# Side-chain variation in a nanobody directed at SpaK

The target is the surface presentation of antigens protein SpaK from *Salmonella typhimurium*.

Target sequence: MQHLDIAELVRSALEVSGCDPSLIGGIDSHSTIVLDLFALPSICISVKDDDVWIWAQLGADSMVVLQQRAYEILMTIMEGCHFARGGQLLLGEQNGELTLKALVHPDFLSDGEKFSTALNGFYNYLEVFSRSLMR

Starting nanobody, numbered sequentially rather than by an antibody scheme: QLQLVESGGGLVQAGGSLRLSCTASGSTNYMGWFRQGPGKEREFVAYINWISDNTYYADSVKGRFTISRDNAKNTLYLQMNSLKSEDTAVYYCAASNSYLKASAVWGKGTRVTVSS

Co-folded model of the target and the binder:
């Protein structure tokens, strides 16, 4: 991966997914890219030290949900995540909120088709979390 | 261009039921119902991922409303039971081929009025 332009990768992936990237403000390579979703928490894309992260914050009360639903959350994480390095989604905490994260495997950064697979996969996990755990 | 036509709105007494329909002019991957009450912002009601068949409901309607579909007719339904006065709103169908909010196409809406 010679020159990762995350903004162009995201635009390409959105086009492959049938989205018009011109509808999304703030797609640039110098800040976190935020994708507002139909009915789910926003998907965020960040680059740090050449690593690409796809992540979402699950809401102000999500740590309470974790206390109540830990088994279900762990079972979802244990399914694995083929587009992530190490084959696994990560859970973190930031500012009192549960954060779902994927460190994108380099194979999924090669073009828009591969990255759209990662984005669609992350969306599916976010939908599972939102349906089962956060509502 | 994708077109959405809602129907089924009307006047109903509290405790009653209505079934809303939304017919799409073509295939779509994500569909949902939103509503806007008097003086309020449009709010989420129910959502279906047409590919996975996963459904999702706002807390205020969970247990009372059921979203469903008829793939042969490209039609989305919202069965609304045990209606309350706070359910009074214009109900909008929304659809998109992407999961992005900005890509959604909206219907013109159908009015639901719940009288006490």
């Amino acid at each position: 991966m010679q020159h990762l332009d995350i903004a162009e990768l995201v635009r390409s992936a959105l086009e492959v997914s049938g989205c018009d990237p011109s509808l999304i403000g703030g797609i640039d390579s110098h800040s976190t890219i935020v994708l507002d979703l139909f009915a789910l928490p926003s998907i965020c894309i960040s680059v740090k030290d050449d690593d690409v992260w796809i992540w979402a914050q699950l809401g102000a009360d999500s740590m309470v949900v974790l206390q109540q639903r830990a088994y279900e959350i762990l079972m979802t994480i244990m399914e694995g995540c083929h587009f992530a390095r190490g084959g696994q989604l990560l859970l973190g905490e930031q500012n009192g909120e549960l954060t779902l994260k994927a460190l994108v495997h380099p194979d999924f950064l090669s073009d828009g088709e591969k990255f759209s697979t990662a984005l669609n996969g992350f969306y599916n996990y976010l939908e599972v979390f939102s349906r089962s755990l956060m509502r | 261009q994708l077109q959405l036509v809602e129907s089924g709105g009307g006047l109903v007494q509290a405790g009653g039921s209505l079934r809303l329909s939304c017919t799409a002019s073509g295939s779509t991957n994500y569909m949902g119902w939103f509503r806007q009450g008097p003086g309020k912002e449009r709010e989420f009601v129910a959502y279906i991922n047409w590919i996975s068949d996963n459904t999702y409901y706002a807390d205020s309607v969970k247990g009372r409303f059921t979203i469903s579909r008829d793939n042969a007719k490209n039609t989305l339904y919202l069965q609304m039971n045990s209606l309350k006065s706070e359910d009074t709103a214009v109900y909008y169908c929304a659809a998109s081929n992407s999961y992005l909010k900005a890509s959604a196409v909206w219907g013109k809406g159908t009015r639901v009025t719940v009288s006490s």

All structures and binding outcomes described here are computational predictions, not measurements.

## 1. Asparagine 49 to aspartate

Binder Asn49, in the second complementarity-determining region (CDR2), hydrogen-bonds to Glu127 on a SpaK helix and rests against it. Mutation to aspartate leaves predicted affinity essentially unchanged, so the starting design remains the parent, the best design so far. Asp49 only grazes target Tyr123, while binder Tyr56 gains a hydrogen bond to Glu127, which may compensate for the lost contact.

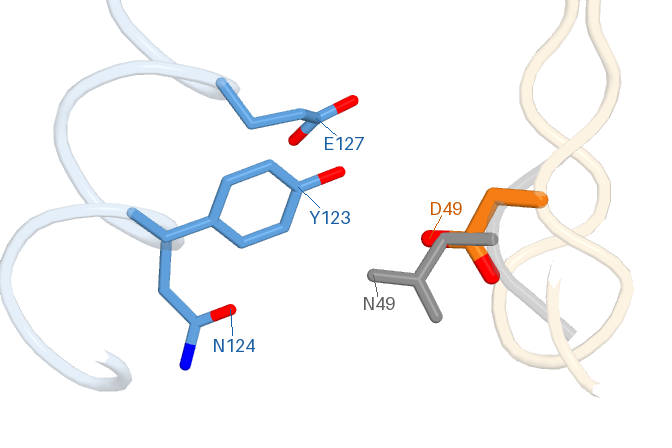
Asparagine 49 (gray) to aspartate (orange), with target Tyr123, Asn124 and Glu127 in blue. Throughout, dashed lines are the polar contacts of just the one model drawn; the description keeps to bonds found in a majority of the models.

## 2. Asparagine 54 to phenylalanine

Also in CDR2, Asn54 lies against target Glu127 and Arg131 and hydrogen-bonds to both. With phenylalanine in its place, predicted binding is much stronger, and this variant becomes the parent. The ring contacts target Glu127, Val128 and Arg131, while binder Tyr56 reaches target Leu40 and binder Asp59 reaches target Met134 and Arg135. Glutamate and arginine carry their charges on hydrocarbon stems, and covering these with a ring is probably worth more than the amide's hydrogen bonds.

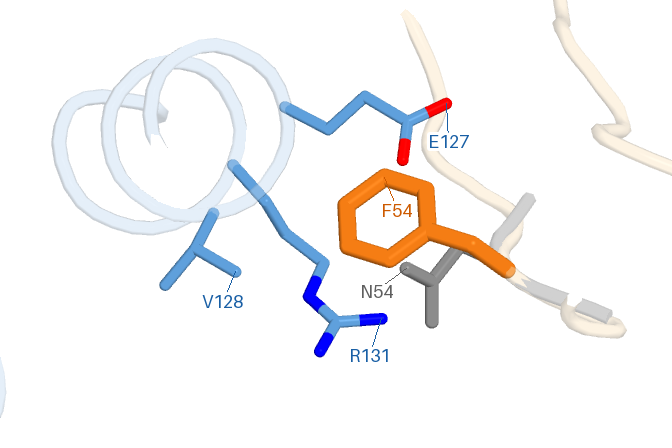
Asparagine 54 to phenylalanine, with target Glu127, Val128 and Arg131.

## 3. Asparagine 49 to lysine

Binder Asn49, still hydrogen-bonded to target Glu127, is changed to lysine. Predicted affinity is far lower, and the parent is kept. Lys49 forms a salt bridge with Glu127, but binder Tyr30 loses its contact with target Tyr123, and binder Tyr47 loses its hydrogen bond to Tyr123 and its packing against Glu127. Since the short aspartate is tolerated, the long, positive side chain may disturb its neighbours more than the charge pairing repays.

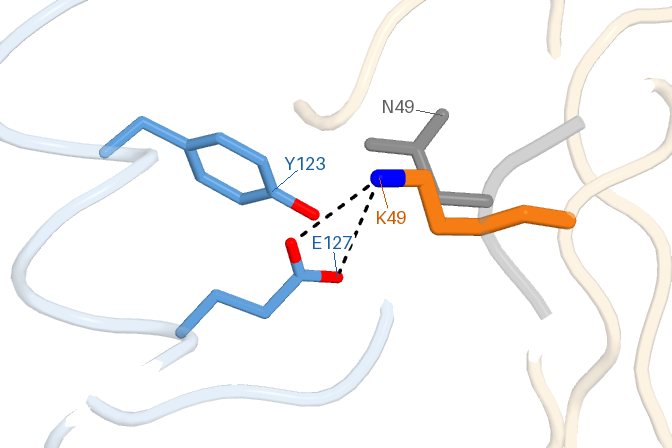
Asparagine 49 to lysine, with target Tyr123 and Glu127.

## 4. Positions 49, 50 and 54

This trial combines asparagine 49 to aspartate, tryptophan 50 to leucine and phenylalanine 54 to asparagine. In the parent, Asn49 bonds to target Glu127, Trp50 has no consistent partner, and Phe54 covers target Glu127, Val128 and Arg131. Predicted binding is probably weaker, and the mutations are dropped.

Asp49 hydrogen-bonds to target Tyr123 but sits near the like charge of Glu127. Leu50 makes no lasting contact, and Asn54 resumes its bonds to Glu127 and Arg131. Repulsion and loss of the Phe54 ring could both contribute, though their effects cannot be separated here.

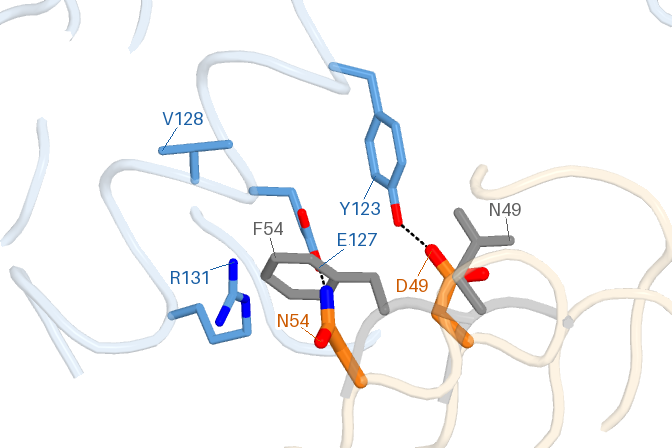
Phenylalanine 54 to asparagine and asparagine 49 to aspartate, with target Tyr123, Glu127, Val128 and Arg131.

## 5. Positions 51, 96 and 101

Isoleucine 51 to leucine in CDR2 accompanies serine 96 to glycine and lysine 101 to isoleucine in CDR3. Ile51 has no stable contact with SpaK, and Ser96 brushes target Phe38. Lys101 lies against target Asp36 and Leu37, its main chain hydrogen-bonded to that of Asp36. The combination is predicted to be advantageous and becomes the parent.

Leu51 and Gly96 remain peripheral, whereas Ile101 retains the lysine's contacts and adds Phe38. Binder Ser52 also gains hydrogen bonds to target Glu127 and Arg131, and binder Phe54 reaches target Leu40. A branched hydrocarbon plausibly suits the nonpolar Leu37 and Phe38, but this trial alone cannot credit one mutation.

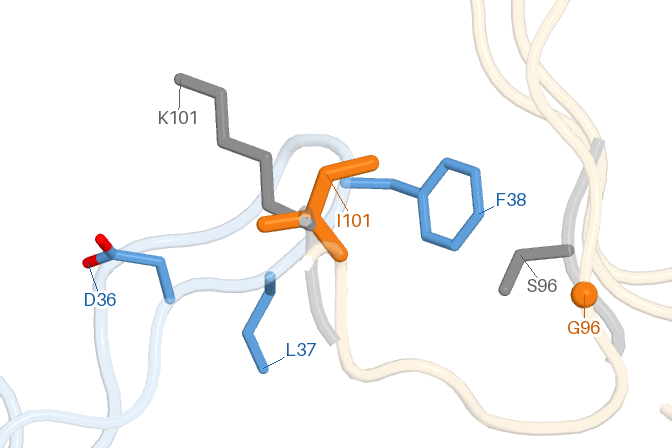
Lysine 101 to isoleucine and serine 96 to glycine, with target Asp36, Leu37 and Phe38.

## 6. Phenylalanine 54 to asparagine

Binder Phe54, now spanning target Leu40, Glu127, Ser130 and Arg131, is returned to asparagine. Predicted affinity is lower, so phenylalanine stays. Asn54 touches only Arg131, and binder Ser52 loses its bonds to the helix, although binder Thr55 and Tyr56 form others. As in trial 2, broad coverage by a ring seems to serve this site better than a small amide.

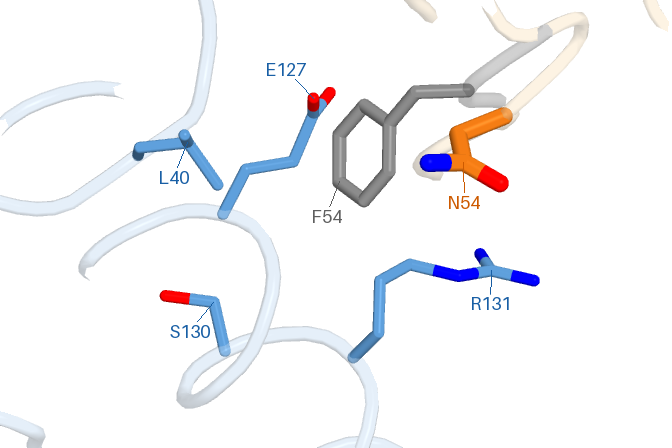
Phenylalanine 54 to asparagine, with target Leu40, Glu127, Ser130 and Arg131.

## 7. Isoleucine 101 to lysine

Binder Ile101 contacts Asp36, Leu37 and Phe38 in a SpaK loop. When lysine is restored, predicted binding is weaker, and the parent stands. Lys101 keeps the main-chain bond and its contacts with Asp36 and Leu37, but loses Phe38 and forms no salt bridge with the aspartate. This isolates a contribution from isoleucine in trial 5, most likely through nonpolar packing.

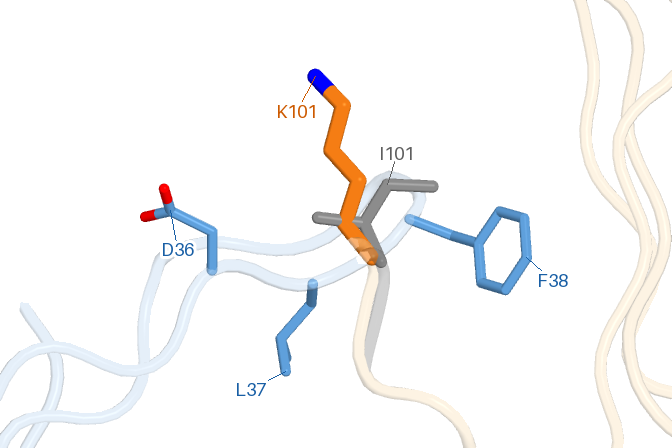
Isoleucine 101 to lysine, with target Asp36, Leu37 and Phe38.

## 8. Leucine 100 to phenylalanine

In CDR3, Leu100 rests against target Cys19. Phenylalanine is predicted to be tolerated without clear benefit, and leucine is retained. The ring keeps Cys19 and extends to target Leu14, Leu35 and Leu37, while binder Phe54 loses target Ser130. This hydrophobic patch appears to have room for a larger residue, but leucine may already supply most of the useful burial.

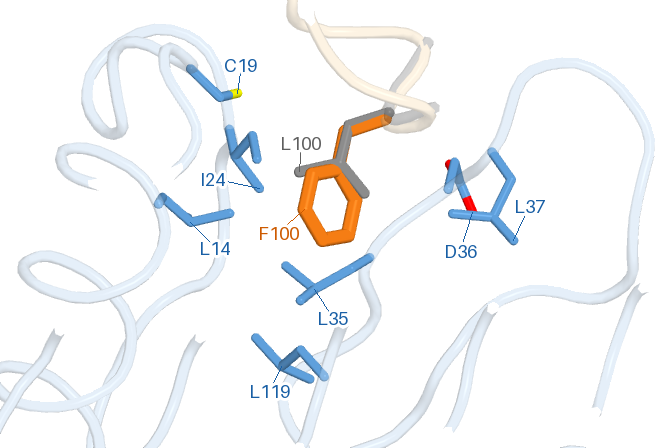
Leucine 100 to phenylalanine, with target Leu14, Cys19, Ile24, Leu35, Asp36, Leu37 and Leu119.

## 9. Alanine 102 to leucine

Ala102, further along CDR3, touches target Leu23 and Ile24. Enlarging it to leucine gives about the same predicted affinity, and the parent is unchanged. Leu102 meets the same partners, while contacts elsewhere are both gained and lost. The extra carbons apparently find little additional surface to cover.

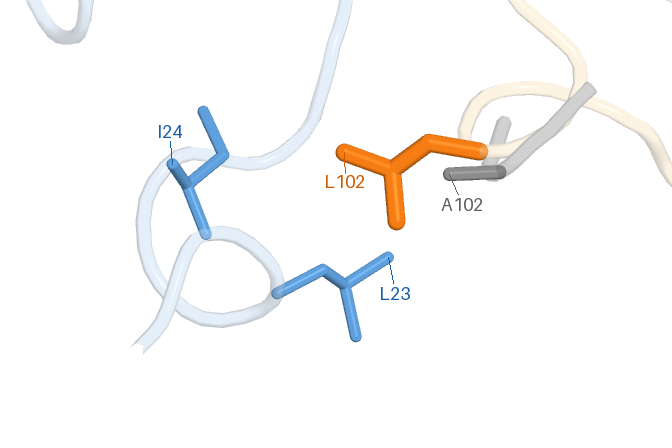
Alanine 102 to leucine, with target Leu23 and Ile24.

## 10. Asparagine 97 to proline

Asn97 in CDR3 makes no persistent contact with SpaK. With proline here, predicted affinity is higher, and the mutation is carried forward. Pro97 only skims target Ser17 and Gly18, so the contacts do not explain the gain. Proline restricts backbone rotation and might help hold the loop in its bound shape.

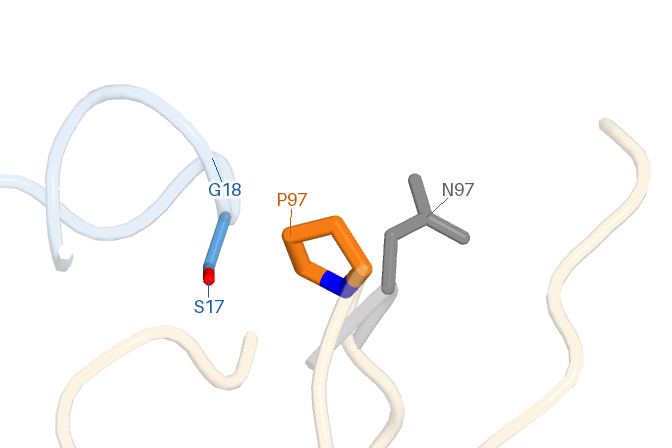
Asparagine 97 to proline, with target Ser17 and Gly18.

## 11. Positions 30, 95 and 102

Tyrosine 30 to leucine in CDR1 is combined with alanine 95 to leucine and alanine 102 to tryptophan in CDR3. Tyr30 leans on target Phe38, Ala95 lightly touches it, and Ala102 meets target Leu23 and Ile24. The set is predicted to be severely damaging and is discarded.

The nanobody can no longer be placed reliably on SpaK, so its new contacts are unknown. Crowding where the alanines were, or loss of the tyrosine ring, could be responsible, but no single mutation can be blamed.

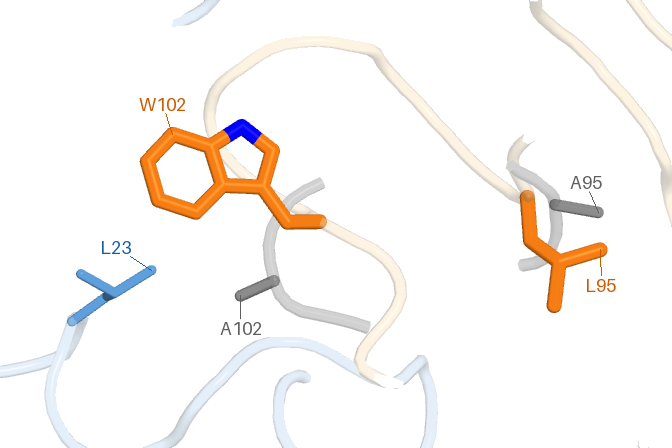
Alanine 102 to tryptophan and alanine 95 to leucine, with target Leu23 and the parent superimposed on the variant's pose.

## 12. Positions 52, 53 and 102

The mutations are serine 52 to asparagine, aspartate 53 to glycine and alanine 102 to isoleucine. Binder Ser52 hydrogen-bonds to target Glu127 and, through its backbone, to Arg131. Binder Asp53 grazes that arginine, and Ala102 contacts target Leu23 and Ile24. Predicted binding is weaker, and the parent is retained.

Asn52 keeps the bond to Glu127 but not to Arg131, Gly53 has no regular partner, and Ile102 holds only Leu23. Binder Phe54 also loses target Leu40. The cost could arise in either loop.

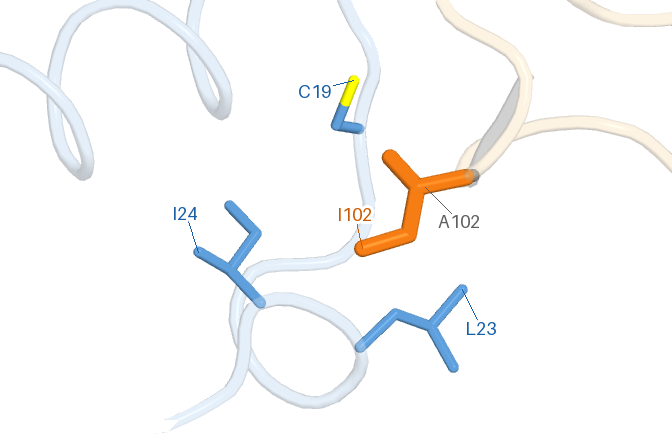
Alanine 102 to isoleucine, with target Cys19, Leu23 and Ile24.

## 13. Positions 49, 54 and 101

Asparagine 49 to aspartate is joined by phenylalanine 54 to asparagine and isoleucine 101 to lysine. In the parent, Asn49 bonds to target Glu127, Phe54 covers target Leu40 and the adjacent helix, and Ile101 lies along target Asp36 to Phe38. Predicted affinity is much lower, and none of the mutations is kept.

Asp49 merely brushes target Tyr123, Asn54 bonds to Glu127 and touches target Arg131, and Lys101 retains only Asp36. Binder Ser52 also loses its bonds to the helix. The result is consistent with the penalties of trials 6 and 7 accumulating, while the aspartate's share is unresolved.

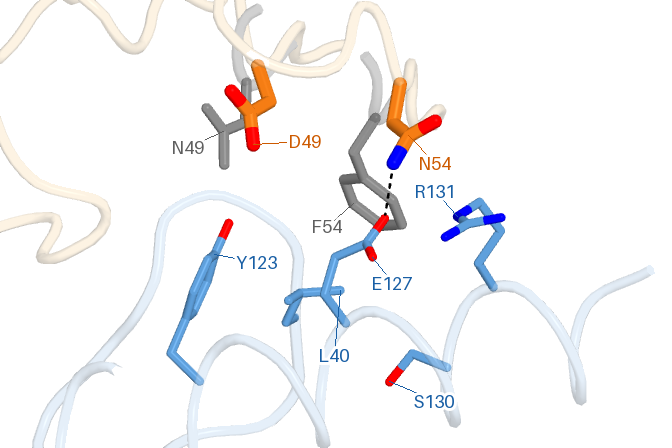
Phenylalanine 54 to asparagine and asparagine 49 to aspartate, with target Leu40, Tyr123, Glu127, Ser130 and Arg131.

## 14. Leucine 100 to phenylalanine alongside Pro97

Binder Leu100, still against target Cys19, is changed to phenylalanine in the proline-containing parent. Predicted binding is comparable, so leucine stays. Phe100 contacts target Leu14, Ser17, Cys19, Leu35 and Leu37, but binder Tyr30, Asn49 and Ala102 lose packing against target Phe38, Glu127 and Leu23, respectively. Local gains may be offset by these losses.

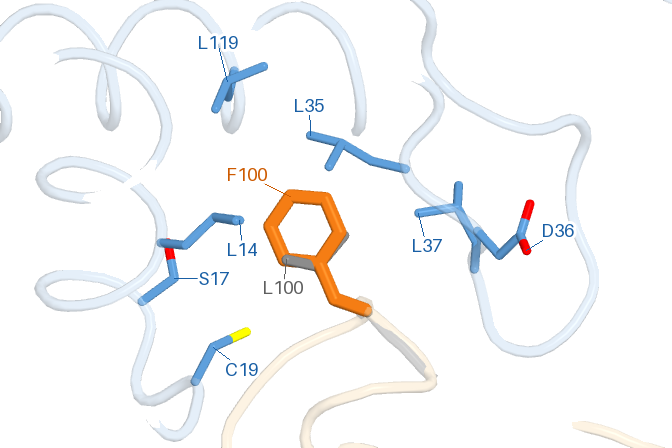
Leucine 100 to phenylalanine, with target Leu14, Ser17, Cys19, Leu35, Asp36, Leu37 and Leu119.

## What the predictions favor

The best design is that of trial 10, whose predicted affinity is far higher than that of the starting nanobody. It differs by Leu51, Phe54, Gly96, Pro97 and Ile101.

Final sequence: QLQLVESGGGLVQAGGSLRLSCTASGSTNYMGWFRQGPGKEREFVAYINWLSDFTYYADSVKGRFTISRDNAKNTLYLQMNSLKSEDTAVYYCAAGPSYLIASAVWGKGTRVTVSS

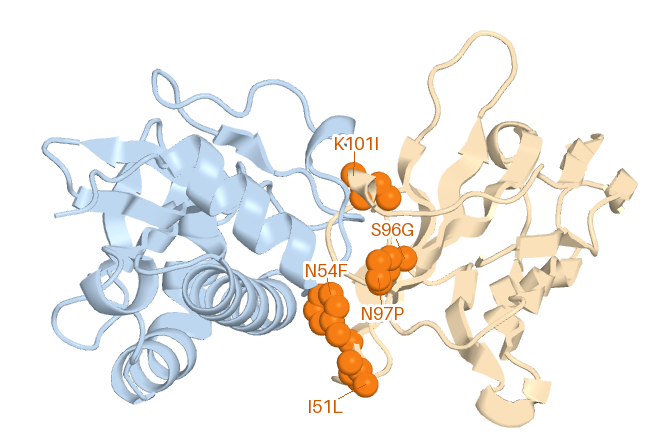
The final complex, with SpaK in pale blue, the nanobody in pale orange and side chains that differ from the start as orange spheres.

The predictions favor a binder that covers both the SpaK loop around Phe38 and the helix bearing Tyr123, Glu127 and Arg131. Binder Tyr30, Phe34, Tyr47, Ile101 and Ala104 surround target Phe38, while binder Tyr99 and Ile101 make main-chain hydrogen bonds to that loop. Binder Tyr47, Asn49, Ser52 and Tyr99 supply hydrogen bonds to the helix.

The clearest preferences in the binder are for an aromatic ring at 54, a branched hydrophobic residue at 101 and proline at 97. Position 49 suits a short polar residue, position 100 accepts leucine or phenylalanine, and alanine suffices at 102, where leucine is also tolerated. The predictions argue against asparagine at 54, against lysine at 49 or 101 despite the nearby target acids, and against combining bulkier residues at 95 and 102 with loss of the Tyr30 ring.